Mutations in a nanobody designed against a RusA-like resolvase

The target is a RusA-like resolvase from unclassified Caudoviricetes: MKHETPALWRPVEGRLVIKMPFAKTNRAWFKSVLGSRIRPDWNGETKRWEIARDHFGPLVQALAQRYGKVDVYMDFRQTERCDTRCRNARSRECTCSCLGKSHGQGVSFGWKVVSDNHTMVRTTGTIRRHIVVERDEEE

The starting nanobody, numbered sequentially along its chain, is: DVQLQASGGGSVQAGGSLRLSCVASQNISDFYMMGWYRQVPGSQRERVALIMSSYTEYAGSVEGRFTISRDNAKNSIYLQMNNLKPEDSAVYYCRAYGYRSYWGQGTQVTVSS

All structures and effects here are computed rather than measured, with each effect resting on how a structure prediction model scores the interface.

Trial 1 introduces S29N in the binder's CDR1, and predicted affinity falls. A small hydroxyl side chain becomes a longer amide, but neither version is placed reliably on the target, so contacts cannot explain the loss. The starting sequence remains the working design.

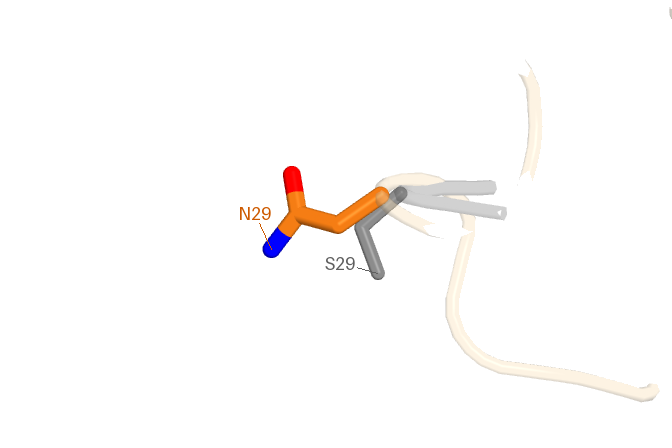
The S29N site, with no target residue near enough to draw; close-ups show the old side chain in gray, the new one in orange and target residues in blue. In every panel, a dashed line is a polar contact in that particular model; the text goes by what most predictions agree on, which may be fewer bonds.

In trial 2, the CDR2 mutant Y55T is predicted to bind more weakly and is set aside. Threonine keeps a hydroxyl but lacks tyrosine's broad aromatic surface. The binding mode is uncertain before and after, leaving the cause open.

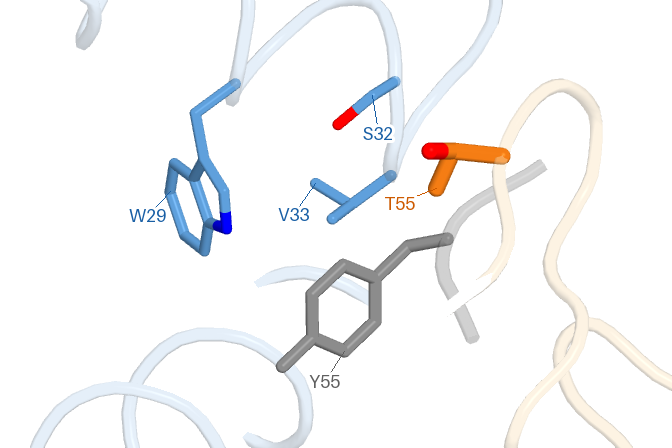
Y55T with target residues Trp29, Ser32 and Val33.

Trial 3 makes the neighbouring mutation S54G, which reduces predicted binding and is not kept. Removing the side chain could loosen CDR2, although there is still no dependable model of the complex against which to check this.

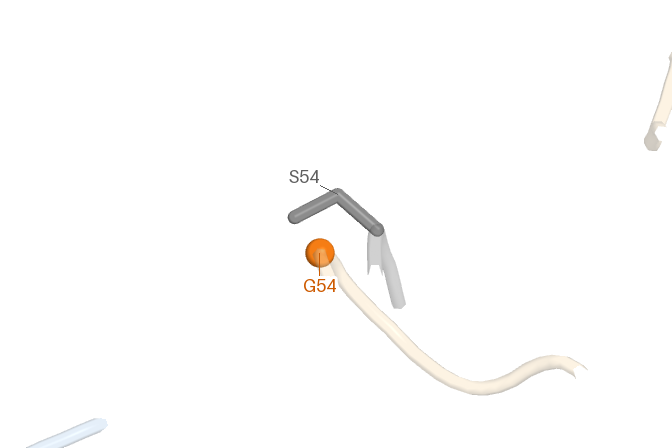
S54G, with the old binder overlaid on the new pose and no target residue within drawing range.

Trial 4 pairs M33Y in CDR1 with E57Y in CDR2, and predicted affinity drops. Bulky rings replace a flexible thioether and an acid. The binder's placement stays unresolved and the two effects cannot be separated, so the starting sequence is retained without a structural explanation.

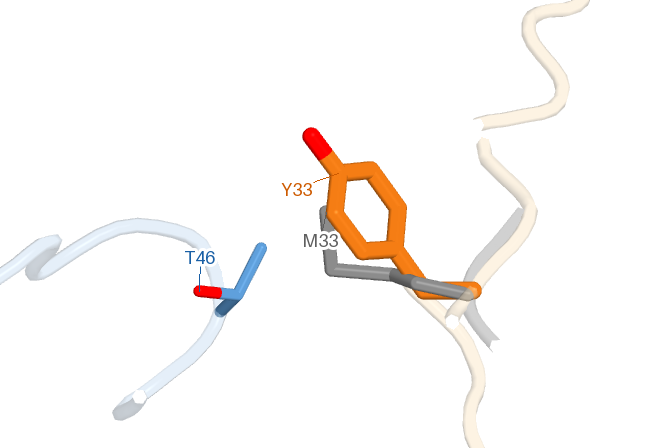
M33Y and target Thr46, with the old binder overlaid on the new pose.

With S53A in CDR2, trial 5 improves predicted binding. The nanobody now has a well-defined position, in which Ala53 lightly brushes the target from helical Lys31, Ser32 and Val33 through Leu34 to the loop residue Gly35. Such faint contacts suggest that losing the hydroxyl helps CDR2 settle against the helix end, perhaps by avoiding burial of an unpaired polar group. S53A enters the working design.

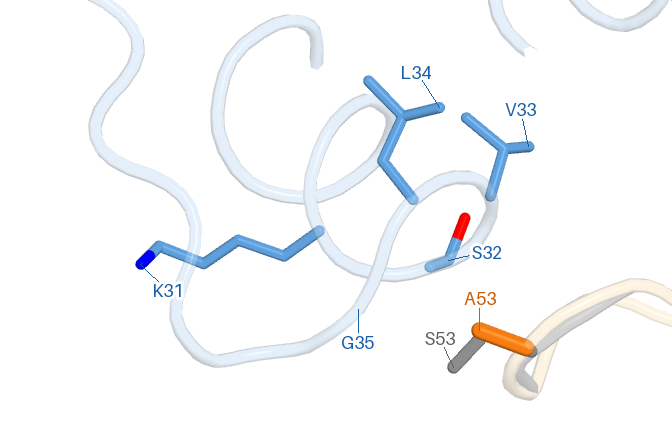
S53A beside the target segment from Lys31 to Gly35.

Trial 6 tests Y99E in CDR3, and predicted binding is essentially unchanged. Tyr99 lies against target Arg92 and Val107, with a main-chain hydrogen bond to Phe109. Glutamate gives up Arg92, keeps Val107 and pairs its backbone with those of Ser108 and Phe109. Backbone pairing needs no aromatic ring, which may explain the tolerance. The working design keeps Tyr99.

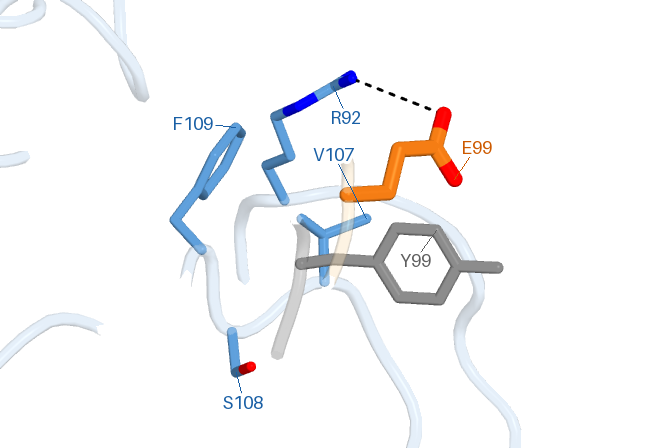
Y99E with target Arg92, Val107, Ser108 and Phe109.

R100S, the CDR3 mutation of trial 7, leaves predicted affinity about level. The backbone hydrogen bond between Arg100 and target Ser108 disappears, and serine only grazes Ser108 and Gly110. Elsewhere, binder Arg95 gains a salt bridge to target Glu139. The loss and gain may offset each other, and the mutation is not adopted.

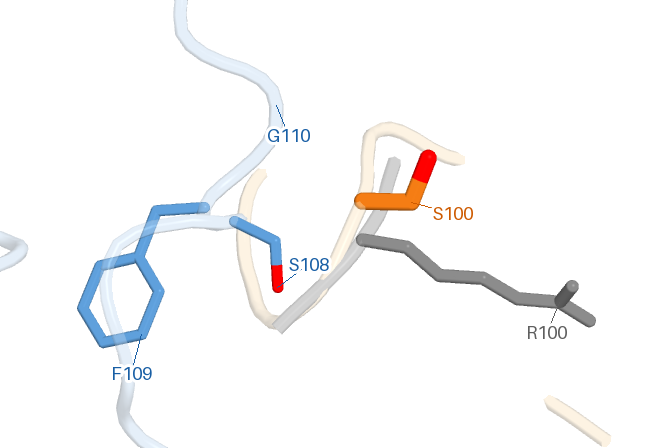
R100S next to target Ser108, Phe109 and Gly110.

In trial 8, Y55L makes predicted affinity fall sharply. Binder Tyr55 rests on Ser32 and Val33 of the target helix and shares a backbone hydrogen bond with Ser32. With leucine, the complex is no longer modelled with confidence. Since threonine also fared poorly, a flat ring probably offers something that neither a branched hydrocarbon nor a small polar group supplies. Tyr55 stays.

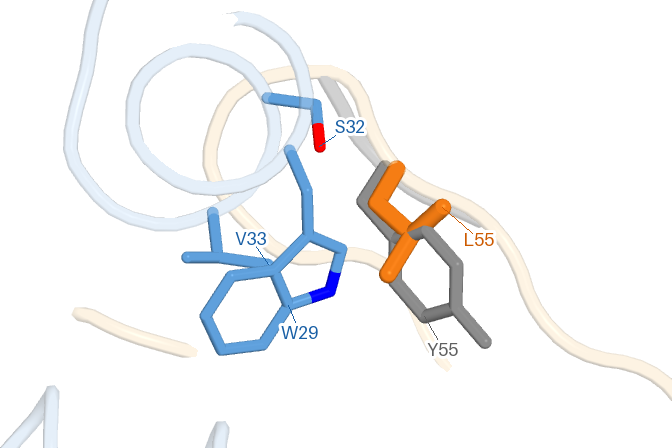
Y55L alongside Trp29, Ser32 and Val33 of the target.

The S54Q variant of trial 9 is predicted to bind more weakly and is discarded. Serine and glutamine make the same main-chain hydrogen bond to target Ser32, so the contacts do not account for the difference. Together with the glycine result, this may mean that serine best suits the local shape of CDR2.

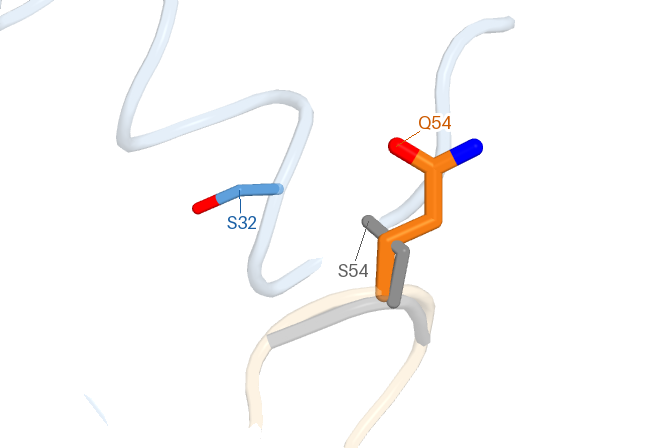
S54Q with target Ser32.

Trial 10 combines L50M and M52I in CDR2, and predicted binding is greatly reduced. Beforehand, Leu50 just reaches target Gln65, while Met52 spans Val33 on one target helix and Gln61, Ala62 and Gln65 on another. The double mutant has no reliable placement. Stiff, branched isoleucine may fit between the helices less well than flexible methionine, but L50M could also be responsible. Neither is kept.

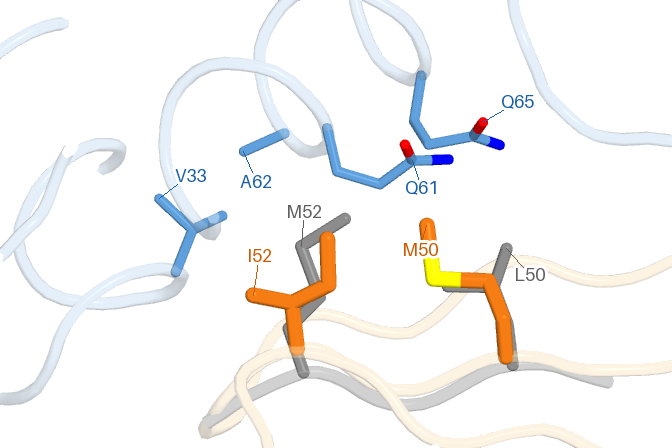
M52I and L50M with target Val33, Gln61, Ala62 and Gln65.

Trial 11 makes Y97F in CDR3, and predicted affinity rises. Tyr97 contacts and hydrogen bonds to Asp136 in the target's acidic tail, whereas Phe97 lies on Gly110, a loop residue whose lack of a side chain lets a ring approach closely. Binder Tyr37 now meets Asp136, and binder Arg47 gains packing and a backbone hydrogen bond with Glu137. Removing the hydroxyl plausibly frees both the ring and the tail to find better partners. Y97F is carried forward.

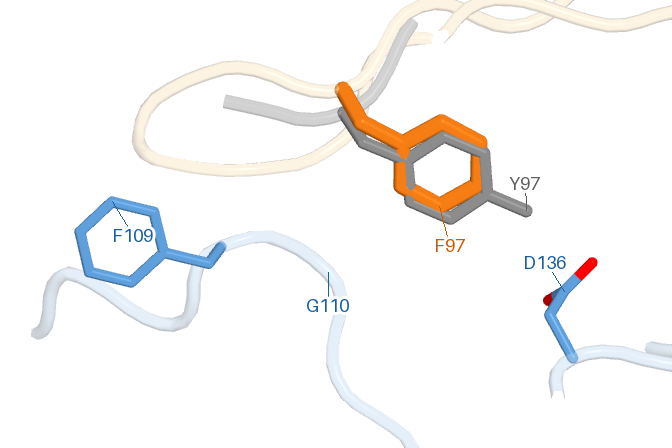
Y97F with target Phe109, Gly110 and Asp136.

Carrying Y99R, the binder of trial 12 is predicted to bind more tightly. Arginine preserves tyrosine's contact with target Val107 and its backbone pairing with Ser108 and Phe109. It loses the packing against Phe109 but adds a hydrogen bond to the backbone of target Gly104. A long side chain that donates hydrogen bonds may be the advantage, consistent with glutamate bringing no gain here. Arg99 joins the working design.

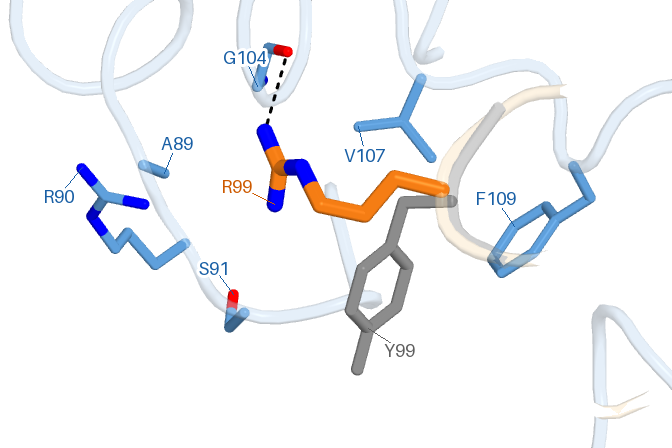
Y99R among target Ala89, Arg90, Ser91, Gly104, Val107 and Phe109.

Trial 13 shortens two CDR2 side chains through L50V and E57S, and predicted binding is improved. Val50 sits against target Gln65, which leucine only skimmed, while Ser57 retains a faint contact in place of glutamate's hydrogen bond to that residue. Binder Tyr32 also gains a hydrogen bond to target Gln61, and binder Met33 and Arg47 settle against target Gln65 and Arg135, respectively. Smaller residues may let the helix seat more closely, though neither mutation can be credited alone. Both are retained.

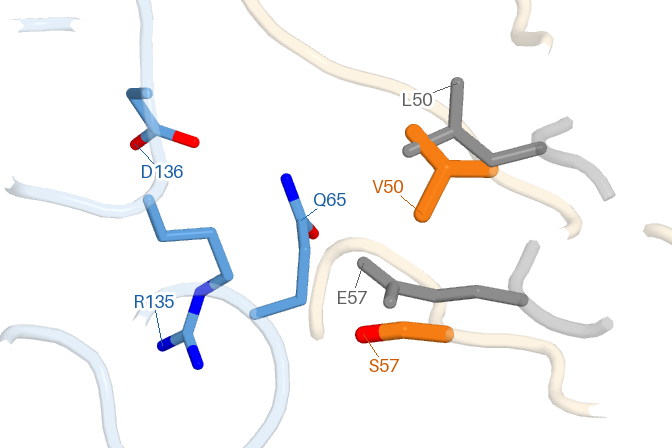
E57S and L50V with target Gln65, Arg135 and Asp136.

V50E and S54F come together in trial 14, where predicted affinity falls steeply. In the working design, Val50 contacts target Gln65 and Ser54 pairs with the backbone of target Ser32; the mutant cannot be positioned with any certainty. A charge at a packing site or a large ring beside the helix could each be disruptive, and the trial does not distinguish them. Both are dropped.

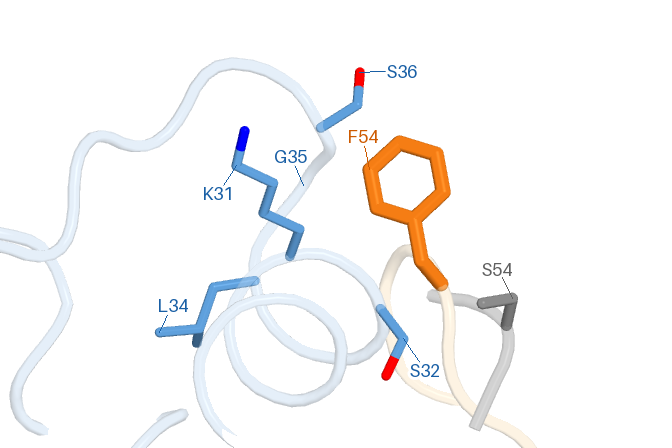
S54F near target Lys31, Ser32, Leu34, Gly35 and Ser36.

Trial 15 joins Y32P in CDR1 with the reversion F97Y, giving a design predicted to bind far more weakly. Binder Tyr32 links target Pro58 and Gln61 to the loop residue Phe109, with hydrogen bonds to Gln61 and the Phe109 backbone. Proline keeps only the Pro58 contact. The ring at binder position 97 moves from target Gly110 to Gln61, and binder Arg99 loses its packing against Val107. Losing the Tyr32 bridge probably matters, but Tyr97 was already less favourable in trial 11, so both may contribute. The working design stands.

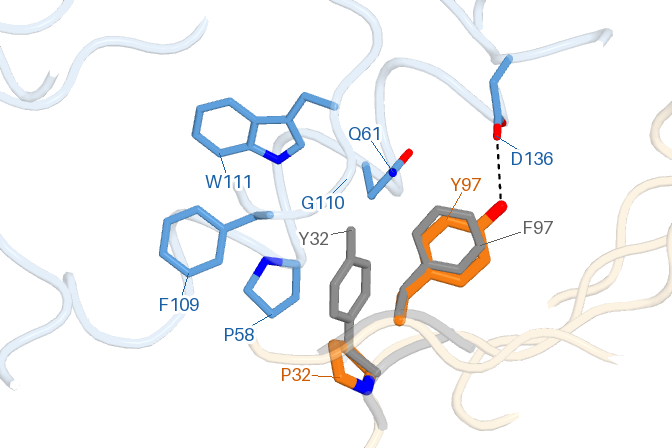
Y32P and F97Y with target Pro58, Gln61, Phe109, Gly110, Trp111 and Asp136.

In trial 16, S57T has no appreciable effect on predicted binding. Both residues make only glancing contact with target Gln65, so the added methyl group seems to find neither a clash nor a useful surface. Ser57 remains.

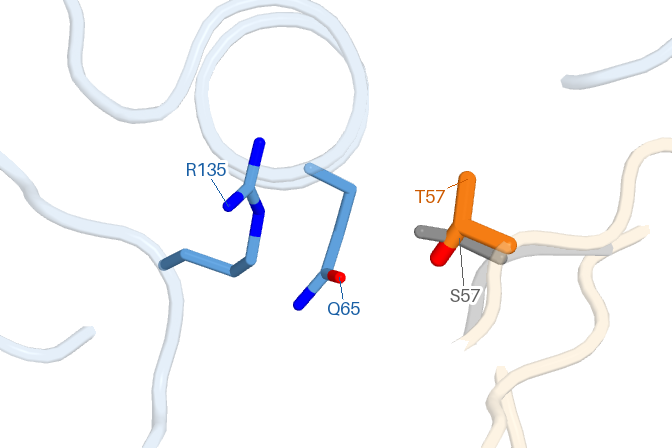
S57T with target Gln65 and Arg135.

Trial 17 introduces Y55H, and predicted affinity holds roughly steady. Histidine loses tyrosine's contact with target Trp29 but maintains the packing against Ser32 and Val33 and the backbone bond to Ser32. Nearby, binder Met52 gains contact with target Pro58, Ala53 with target Val33, and Ser54 adds a hydrogen bond to the target's Ser32 backbone. Set against leucine and threonine, this supports a preference for an aromatic ring. Tyr55 is retained.

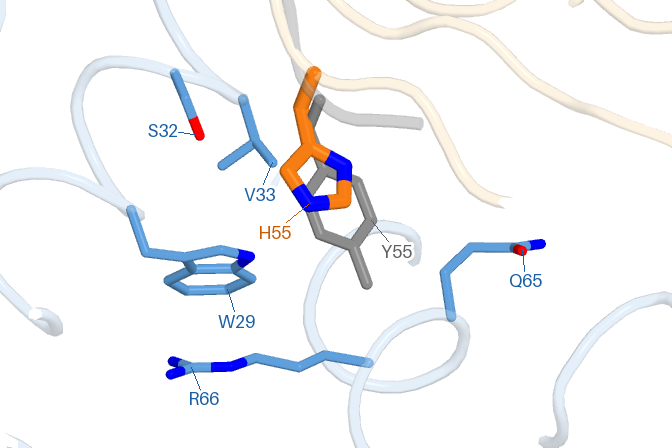
Y55H with target Trp29, Ser32, Val33, Gln65 and Arg66.

The best design overall is that of trial 13, carrying L50V, S53A, E57S, Y97F and Y99R. It has a confidently modelled interface and is predicted to bind far more tightly than the start. Its sequence is: DVQLQASGGGSVQAGGSLRLSCVASQNISDFYMMGWYRQVPGSQRERVAVIMASYTSYAGSVEGRFTISRDNAKNSIYLQMNNLKPEDSAVYYCRAFGRRSYWGQGTQVTVSS

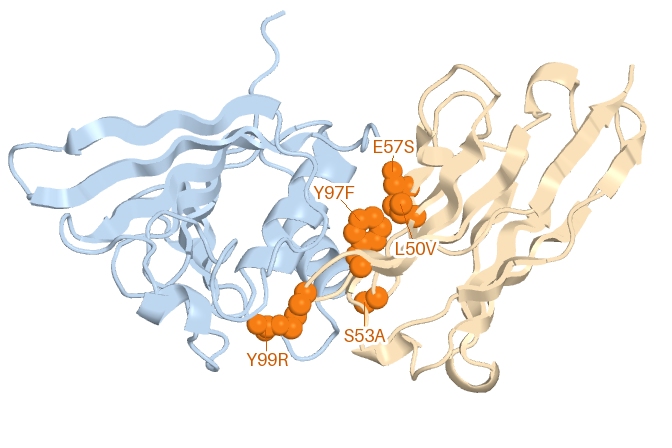
The whole final complex, with the target in pale blue, the binder in pale orange and side chains that differ from the start as orange spheres.

Against the target's helices, the predictions favor aromatic and nonpolar side chains flanked by small residues. Binder position 55 suits a ring, tyrosine or histidine, over target Ser32 and Val33, with alanine at 53 and serine at 54 beside it. Binder Met52 spans target Val33 and Ala62, Met33 lies on target Gln61 and Gln65, and Tyr32 links helix to loop, although none of these was mutated alone. Near target Gln65, valine at 50 is favored in combination with serine or threonine at 57.

Along the target loop from Val107 to Gly110, the predictions favor phenylalanine at binder position 97 and arginine at 99. The backbone pairing of Arg99 persists in the final model, though its bond to Gly104 does not. The binder's framework meets the acidic tail, with Arg47 forming a salt bridge to Asp136 and Gln44 and Trp103 contacting Glu138 and Glu139, while Arg95 of CDR3 lies against Glu137; these positions are untested.

On the same computed evidence, the binder should avoid leucine or threonine at 55, glycine or glutamine at 54, asparagine at 29 and a restored hydroxyl at 53 or 97. It should also avoid the pairs M33Y with E57Y, L50M with M52I, V50E with S54F, and Y32P with F97Y.